Mutating a nanobody against a Citrobacter DUF1883 protein

The target is a DUF1883 domain-containing protein from Citrobacter.

Target sequence: MSHIHSREHMDDGNVVTVQCSHQINVLLMDDSNYSSYKRGGRCTYYGGFYERFPANIAVPHSGFWNVVLALPAGHRANIRYSINVI

Starting nanobody, numbered sequentially along the chain: QVKLQESGGGLVQPGESLTLSCAVSVRLYTVFITGWYRQAPGKQREMVASINMIGITNYLDSVKGRFTVSRDNTKNTVKLQMNSLKPEDTAIYYCNAVRQYGGKNYDYWGQGTQVTVSS

Co-folded model of the target and the binder:
């Protein structure tokens, strides 16, 4: 496994705020897209690769959302991070 | 603009191997899925191998165990190792990269490289 995952309910107008010690992919996706992501298939998400923090991702609509922090393939590190919904 | 440049194609005998390489003009860290498609004359383009941003791979059933896709984020290259080649592998092979913006996938394609396996 090479990613951090958090699932929680969020409302329209919320913002996901991520702090991280490393440059990393920060992705926000619904349940069906998270399932496709885990299988290596095509999916849609919000966010992307961040070099600077905090990373802020607006929640597109109310519902359950999955936040993923993923190092690039072939990279491993002990990372320090926080994920907040405000 | 994402540019993709394939190399490594050619004419080989059955059972031989080839390595295809694809140079990608953007950092691979920004590419969600990348891989290889192929198209033989009169057939539809088909996915041969893909690898996502965390290294999960998918393969066309007929190439499983013979082909291996890899990505090198440091060198910005995507490779396809093709072993035990068969005449039915003859096709133009295309490098593909997928980037995503605002929940929408955008595909980018190379010009293709010909692989011919003689009978």
């Amino acid at each position: 496994m090479s990613h951090i995952h958090s699932r929680e309910h969020m409302d329209d107008g919320n913002v996901v705020t991520v702090q991280c010690s490393h440059q990393i992919n920060v992705l926000l996706m619904d349940d069906s897209n998270y399932s496709s992501y885990k299988r290596g298939g095509r999916c849609t998400y919000y966010g992307g690769f961040y070099e600077r923090f905090p990373a802020n991702i607006a929640v597109p609509h109310s519902g359950f959302w999955n936040v993923v922090l993923a190092l690039p393939a072939g990279h491993r590190a002990n990372i320090r991070y926080s994920i907040n919904v405000i | 603009q994402v540019k993709l440049q394939e190399s490594g194609g050619g004419l080989v005998q059955p059972g031989e191997s080839l390595t295809l390489s694809c140079a990608v003009s953007v950092r691979l860290y920004t590419v969600f899925i990348t891989g290889w498609y192929r198209q033989a004359p009169g057939k539809q383009r088909e996915m041969v191998a893909s690898i996502n941003m965390i290294g999960i791979t998918n393969y066309l059933d007929s190439v499983k165990g013979r082909f291996t896709v890899s990505r090198d984020n440091t060198k910005n290259t995507v490779k396809l190792q093709m072993n035990s080649l068969k005449p039915e592998d003859t096709a133009i092979y295309y490098c593909n990269a997928v980037r995503q913006y605002g929940g929408k996938n955008y595909d980018y394609w190379g010009q293709g490289t010909q692989v011919t396996v003689s009978s």

Every structure and outcome here comes from computation, and none from a binding experiment.

1. What does Y29S/F32L/I33H do to the nanobody's CDR1? Prediction: The modelled interface deteriorates sharply. In the starting design, binder Y29 rests on target F49 and P72, F32 on target R42, C43 and Y45, and I33 on target G41 and R42. Losing so much nonpolar surface may be the problem, but the variant has no reliable pose in which to check.

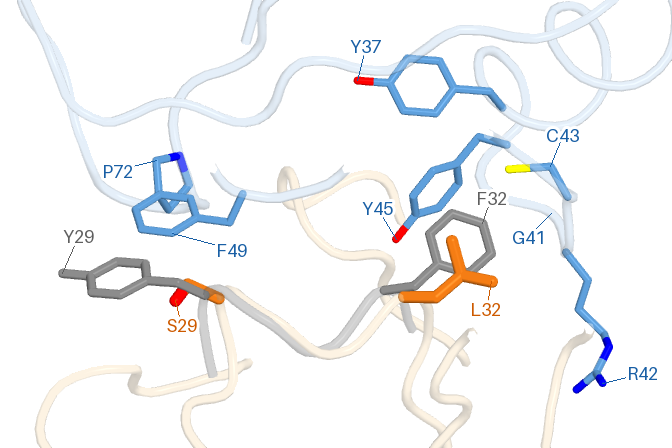
F32L and Y29S near target R42, Y45, F49 and P72, with old side chains in gray, new ones in orange and target residues in blue. Dashes in these pictures mark polar contacts in a single prediction; the text counts only contacts that most of the models share.

2. How does Y29N in CDR1 fare alongside V98R/G102L in CDR3? Prediction: The combination is highly damaging, and no dependable binding pose emerges. Asparagine gives up the ring of binder Y29, which also hydrogen-bonds to target H75. Binder V98 only grazes target R42, and G102 skims target Y45 and Y46. An arginine at 98 could repel the target's arginine.

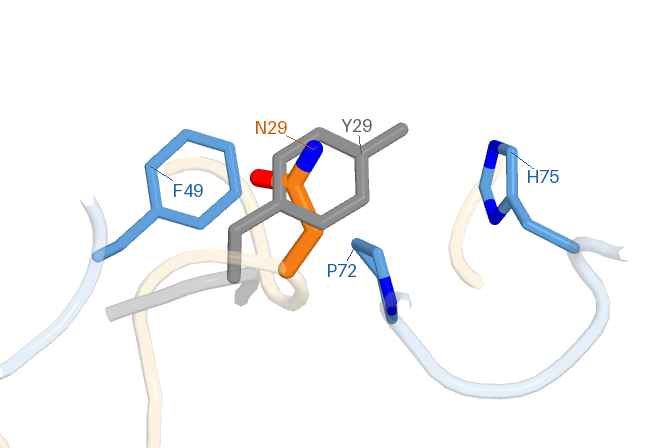
Y29N with target F49, P72 and H75.

3. What happens with the aromatic pair I54W/Q100Y? Prediction: The modelled interface deteriorates badly. Binder I54, in CDR2, normally sits against target Y37 and A70, while Q100, in CDR3, hydrogen-bonds to the backbone of target C43 and Y45. Large rings might crowd either site, although the new pose is too uncertain to say.

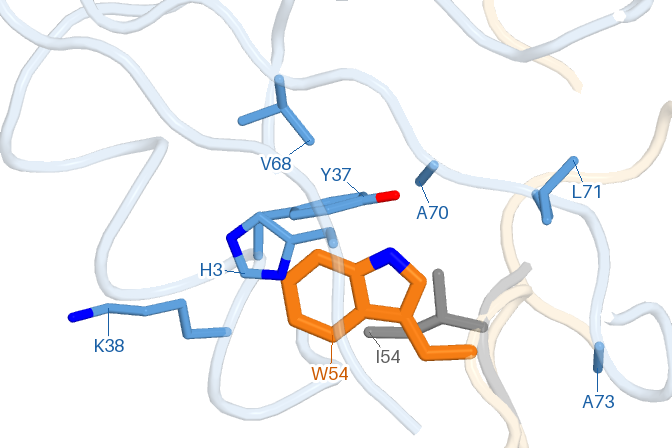
I54W among target H3, Y37, K38 and A70.

4. What is the effect of Y29I/N105L/D107N? Prediction: These mutations are severely damaging together, leaving no trustworthy pose. Besides replacing the CDR1 tyrosine, they alter CDR3, where binder N105 hydrogen-bonds to the target C43 backbone and D107 forms a salt bridge with target R42. Neutral asparagine cannot keep that charge pairing, which is one plausible cost.

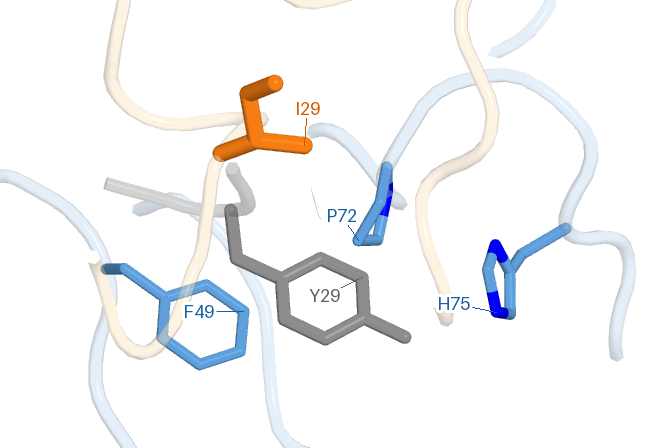
Y29I, laid onto the earlier design's pose, with target F49, P72 and H75.

5. Where does M53I/Q100Y/G103L lead? Prediction: The modelled interface deteriorates steeply, and the binder cannot be placed with confidence. Binder M53, in CDR2, had reached target N25, L27 and Y45. Both Q100 and G103 had hydrogen-bonded to the target Y45 backbone, so added bulk might obstruct that close approach. Q100Y has now appeared twice, though never alone.

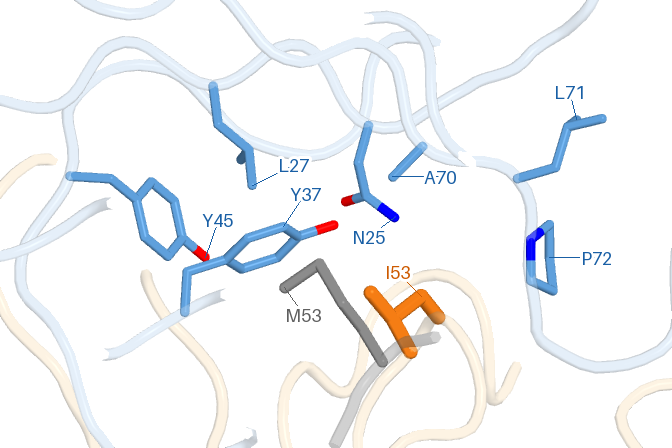
M53I near target N25, L27, Y37 and Y45.

6. How does CDR3 respond to G102D/N105L? Prediction: The modelled interface improves. Binder L105 trades the asparagine's hydrogen bond to target C43 for packing against target R42, whose long aliphatic stem suits a leucine. D102 makes no lasting contact. Elsewhere, binder I56 meets target K38 and binder R71 meets target A73, while hydrogen bonds from binder Y37 to target R42 and from binder Q100 to target C43 disappear. Leucine is the easier mutation to explain, but neither is tested alone. Both carry forward in the best design so far.

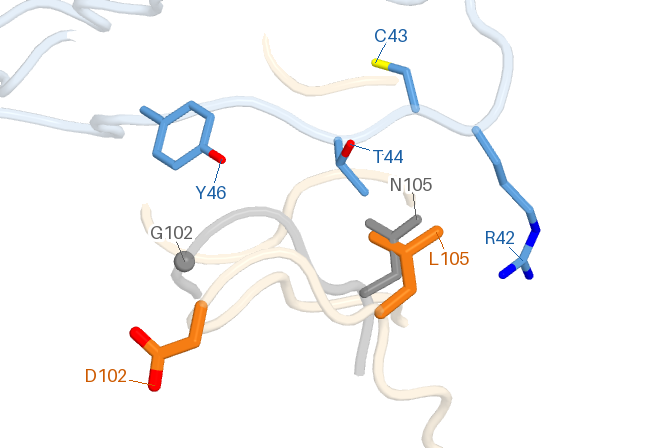
N105L and G102D beside target R42, C43, T44 and Y46.

7. What comes of R27K/Y29F in CDR1 with I54S in CDR2? Prediction: The set is strongly damaging. Binder K27 does not retain the arginine's salt bridge with target E51, and F29 has no steady hold on the target. S54 gains a hydrogen bond to target Y37, but binder F32 comes away from target R42, C43 and Y45. Even chemically conservative swaps can apparently accompany a rearranged CDR1.

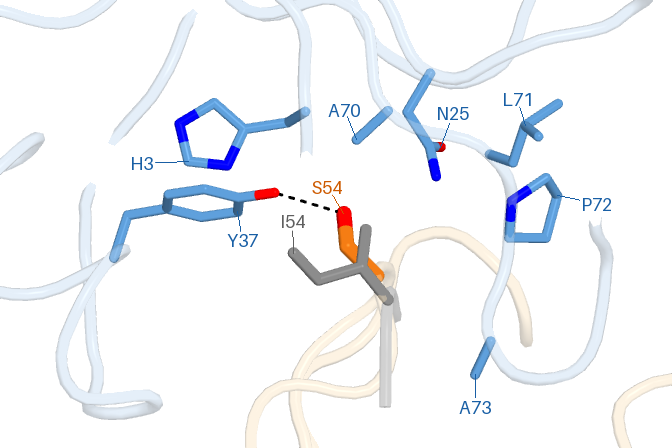
I54S with target H3, Y37, A70 and A73.

8. What about the aliphatic trio Y29I/Q100L/L105V? Prediction: The modelled interface deteriorates heavily, with no credible pose. Leucine at binder position 100 lacks an amide to hydrogen-bond with the target Y45 backbone, and valine at 105 has less reach toward target R42. Either could matter, as could replacing the tyrosine that lay on target F49 and P72.

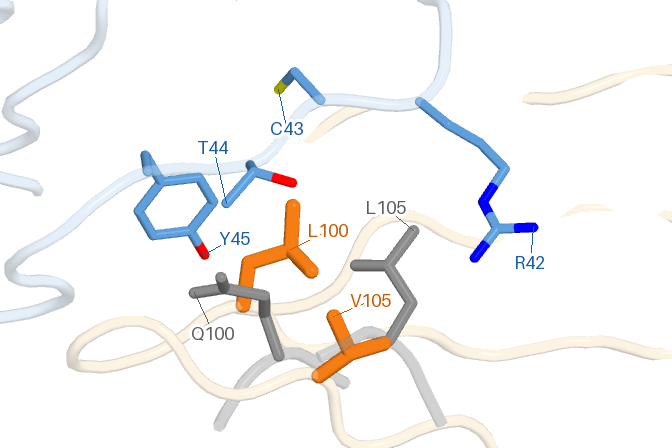
Q100L and L105V along target R42, C43, T44 and Y45.

9. How does I33P/N52G/L105R, spanning all three CDRs, turn out? Prediction: It is very damaging, and the binder's position becomes uncertain. Binder I33 and L105 both lay against target R42, whereas N52 only brushed target Y37, G40 and A73. Proline and glycine may disturb the loop backbones, and arginine would bring a like charge next to target R42.

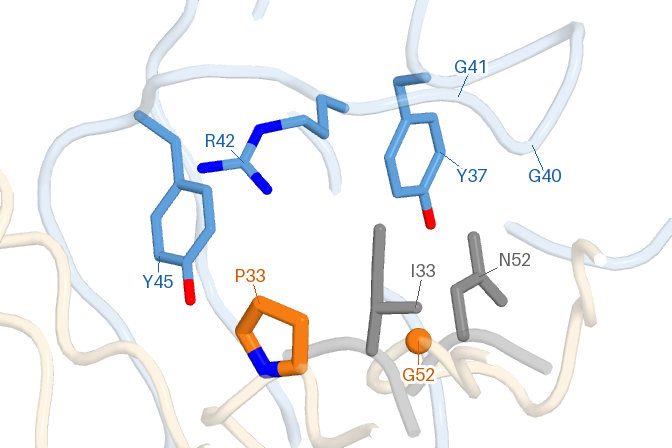
I33P and N52G near target Y37, G40, G41 and R42.

10. What follows from Y29M/I33E/I54Y? Prediction: The modelled interface deteriorates greatly. The local contacts look reasonable: binder M29 still touches target F49 and P72, E33 forms a salt bridge with target R42, and Y54 hydrogen-bonds to the target G41 backbone. However, the pose shifts. Binder M53 loses target L27 and its backbone hydrogen bond with target A73, and I56 leaves target K38. The new polar contacts seem not to compensate for that displacement.

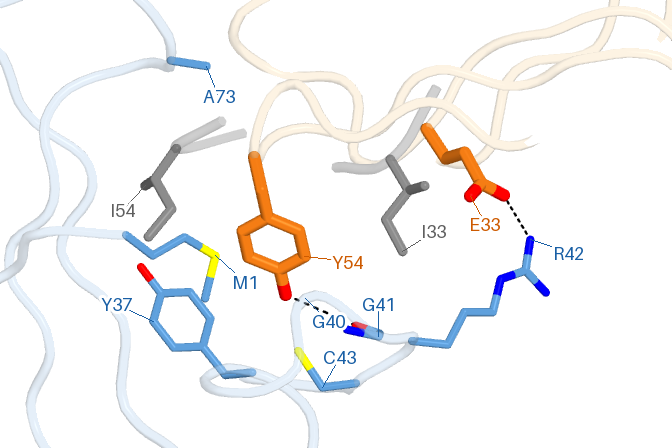
I54Y and I33E with target M1, Y37, G41 and R42.

11. Does Y29F/M53L/Q100N help or hurt? Prediction: The combination is damaging. Binder F29 again fails to settle on the target, the salt bridge between binder R27 and target E51 breaks, and binder F32 loses target R42 and C43. L53 keeps target N25 but no longer reaches L27 or Y45. N100 does hydrogen-bond to the target C43 backbone, so the weakened CDR1 is a likelier cause than CDR3.

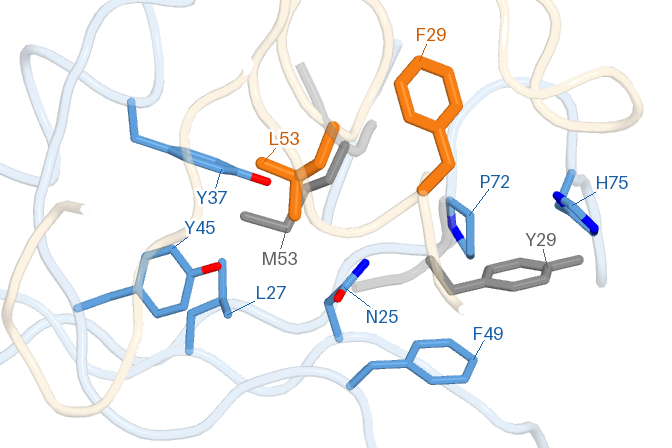
M53L and Y29F near target N25, L27, F49 and P72.

12. What is the result of Y29S/N52D/I54R? Prediction: The modelled interface deteriorates by a wide margin. Binder S29 gives up target F49, P72 and H75, and D52 hardly reaches target G40. R54 packs against target M1 and Y37 and hydrogen-bonds to the latter's backbone, but neighboring binder M53 and I56 lose target Y45 and K38, respectively. Extra bonding at 54 seems a poor exchange for the packing lost elsewhere.

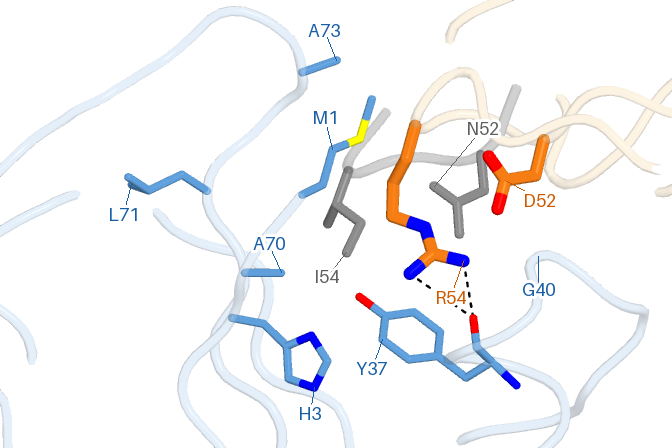
I54R and N52D beside target M1, Y37 and G40.

13. What happens when F32S joins M53L/Q100N? Prediction: This combination is advantageous. Binder N100 hydrogen-bonds to the backbone of both target C43 and Y45 and packs against T44 and Y45, suggesting that the shorter amide fits well. S32 retains only target Y45, and L53 only target N25. Meanwhile, new hydrogen bonds link the binder Y29 backbone to target N25 and binder N52 to the target Y37 backbone. Compared with variant 11, this one keeps Y29 and shrinks F32, and either difference could explain the reversal. It becomes the best design so far.

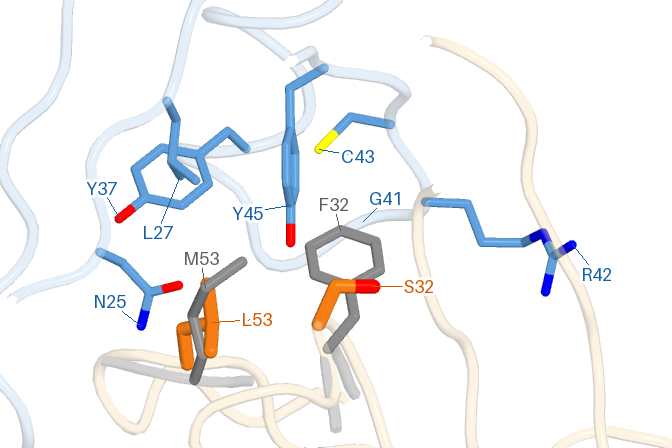
M53L and F32S with target N25, L27, R42 and Y45.

14. What does Y29L/L53N/I56V bring? Prediction: The modelled interface improves. Binder L29 preserves the packing on target F49 and P72, so this patch does not require an aromatic partner. N53 leaves target N25 to pack against and hydrogen-bond with target Y37, a plausible match for a small amide. V56 touches target R39 and G40, where isoleucine touched K38 and G40. The credit cannot be divided, and all three mutations enter the best design so far.

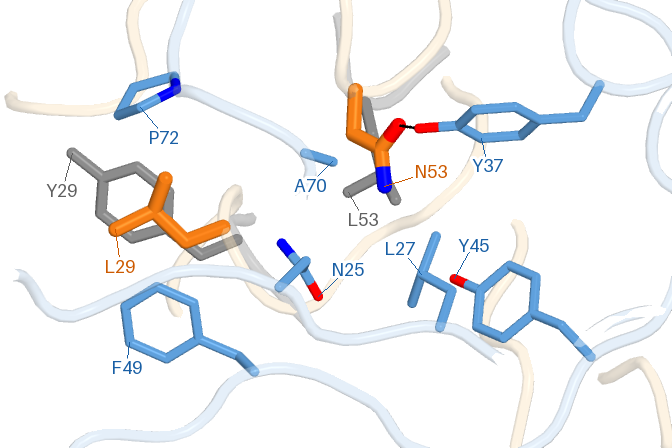
L53N and Y29L near target N25, Y37, F49 and P72.

15. How does the design take I33P/N58Y/D107A? Prediction: The mutations are extremely damaging, and no convincing pose remains. Binder N58, in CDR2, had hydrogen-bonded to the backbone of target R39 and G40, a geometry tyrosine is unlikely to reproduce. The other mutations replace partners of target R42, removing the isoleucine at 33 and the negative charge at 107.

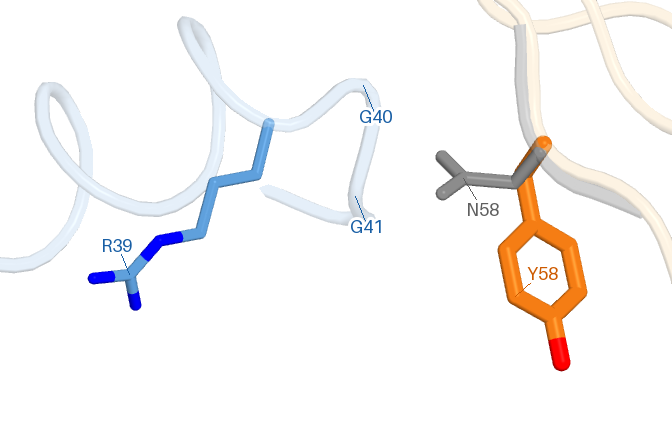
N58Y, laid onto the earlier design's pose, with target R39, G40 and G41.

16. What does V98I/N100D/D107E do within CDR3? Prediction: The modelled interface deteriorates dramatically. Binder I98 now packs against target R42 and E107 keeps the salt bridge, but L105 loses target R42 and C43. D100 still hydrogen-bonds to the target Y45 backbone but not to C43, perhaps because aspartate lacks asparagine's donor group. These modest changes do not fully explain so large a decline.

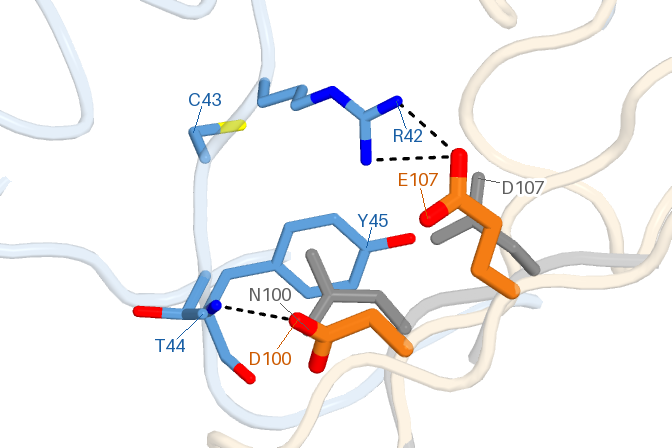
N100D and D107E along target R42, C43, T44 and Y45.

The best design overall is variant 14, which carries Y29L/F32S/M53N/I56V/Q100N/G102D/N105L relative to the start. Its modelled interface is greatly improved and confidently predicted.

Final sequence: QVKLQESGGGLVQPGESLTLSCAVSVRLLTVSITGWYRQAPGKQREMVASINNIGVTNYLDSVKGRFTVSRDNTKNTVKLQMNSLKPEDTAIYYCNAVRNYDGKLYDYWGQGTQVTVSS

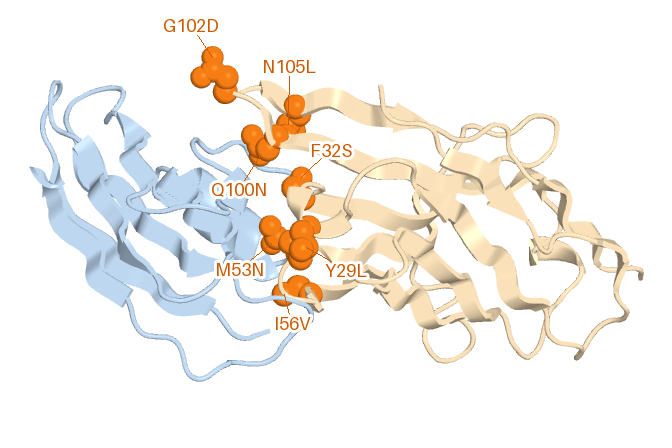
The final complex, with the target in pale blue, the binder in pale orange and side chains that differ from the start as orange spheres.

What does this target want from a binder? Because the mutations came in groups, the lessons are inferences. The predictions favor surrounding target R42 with nonpolar side chains at binder 33 and 105, as isoleucine and leucine provide, and an aspartate at 107. They also favor small amides, with binder N100 against the target C43 and Y45 backbone, N58 against the R39 and G40 backbone, and N52 and N53 beside target Y37. Binder G103 adds a backbone pairing with target Y45.

In CDR1, the favored arrangement keeps binder R27 paired with target E51 and puts leucine or tyrosine at 29, over target F49 and P72. Serine is enough at 32. In CDR2, compact nonpolar residues suit the model, with binder I54 against target Y37 and A70, and V56 against target R39 and G40.

The predictions argue against bulky or acidic residues at binder 100, proline at 33, added positive charge near target R42, and replacing I54 or D107. Nor is hydrophobicity enough at 29, where isoleucine, methionine and phenylalanine all appear only in poorer variants. Above all, they discourage gaining a hydrogen bond or salt bridge at the expense of the surrounding contacts.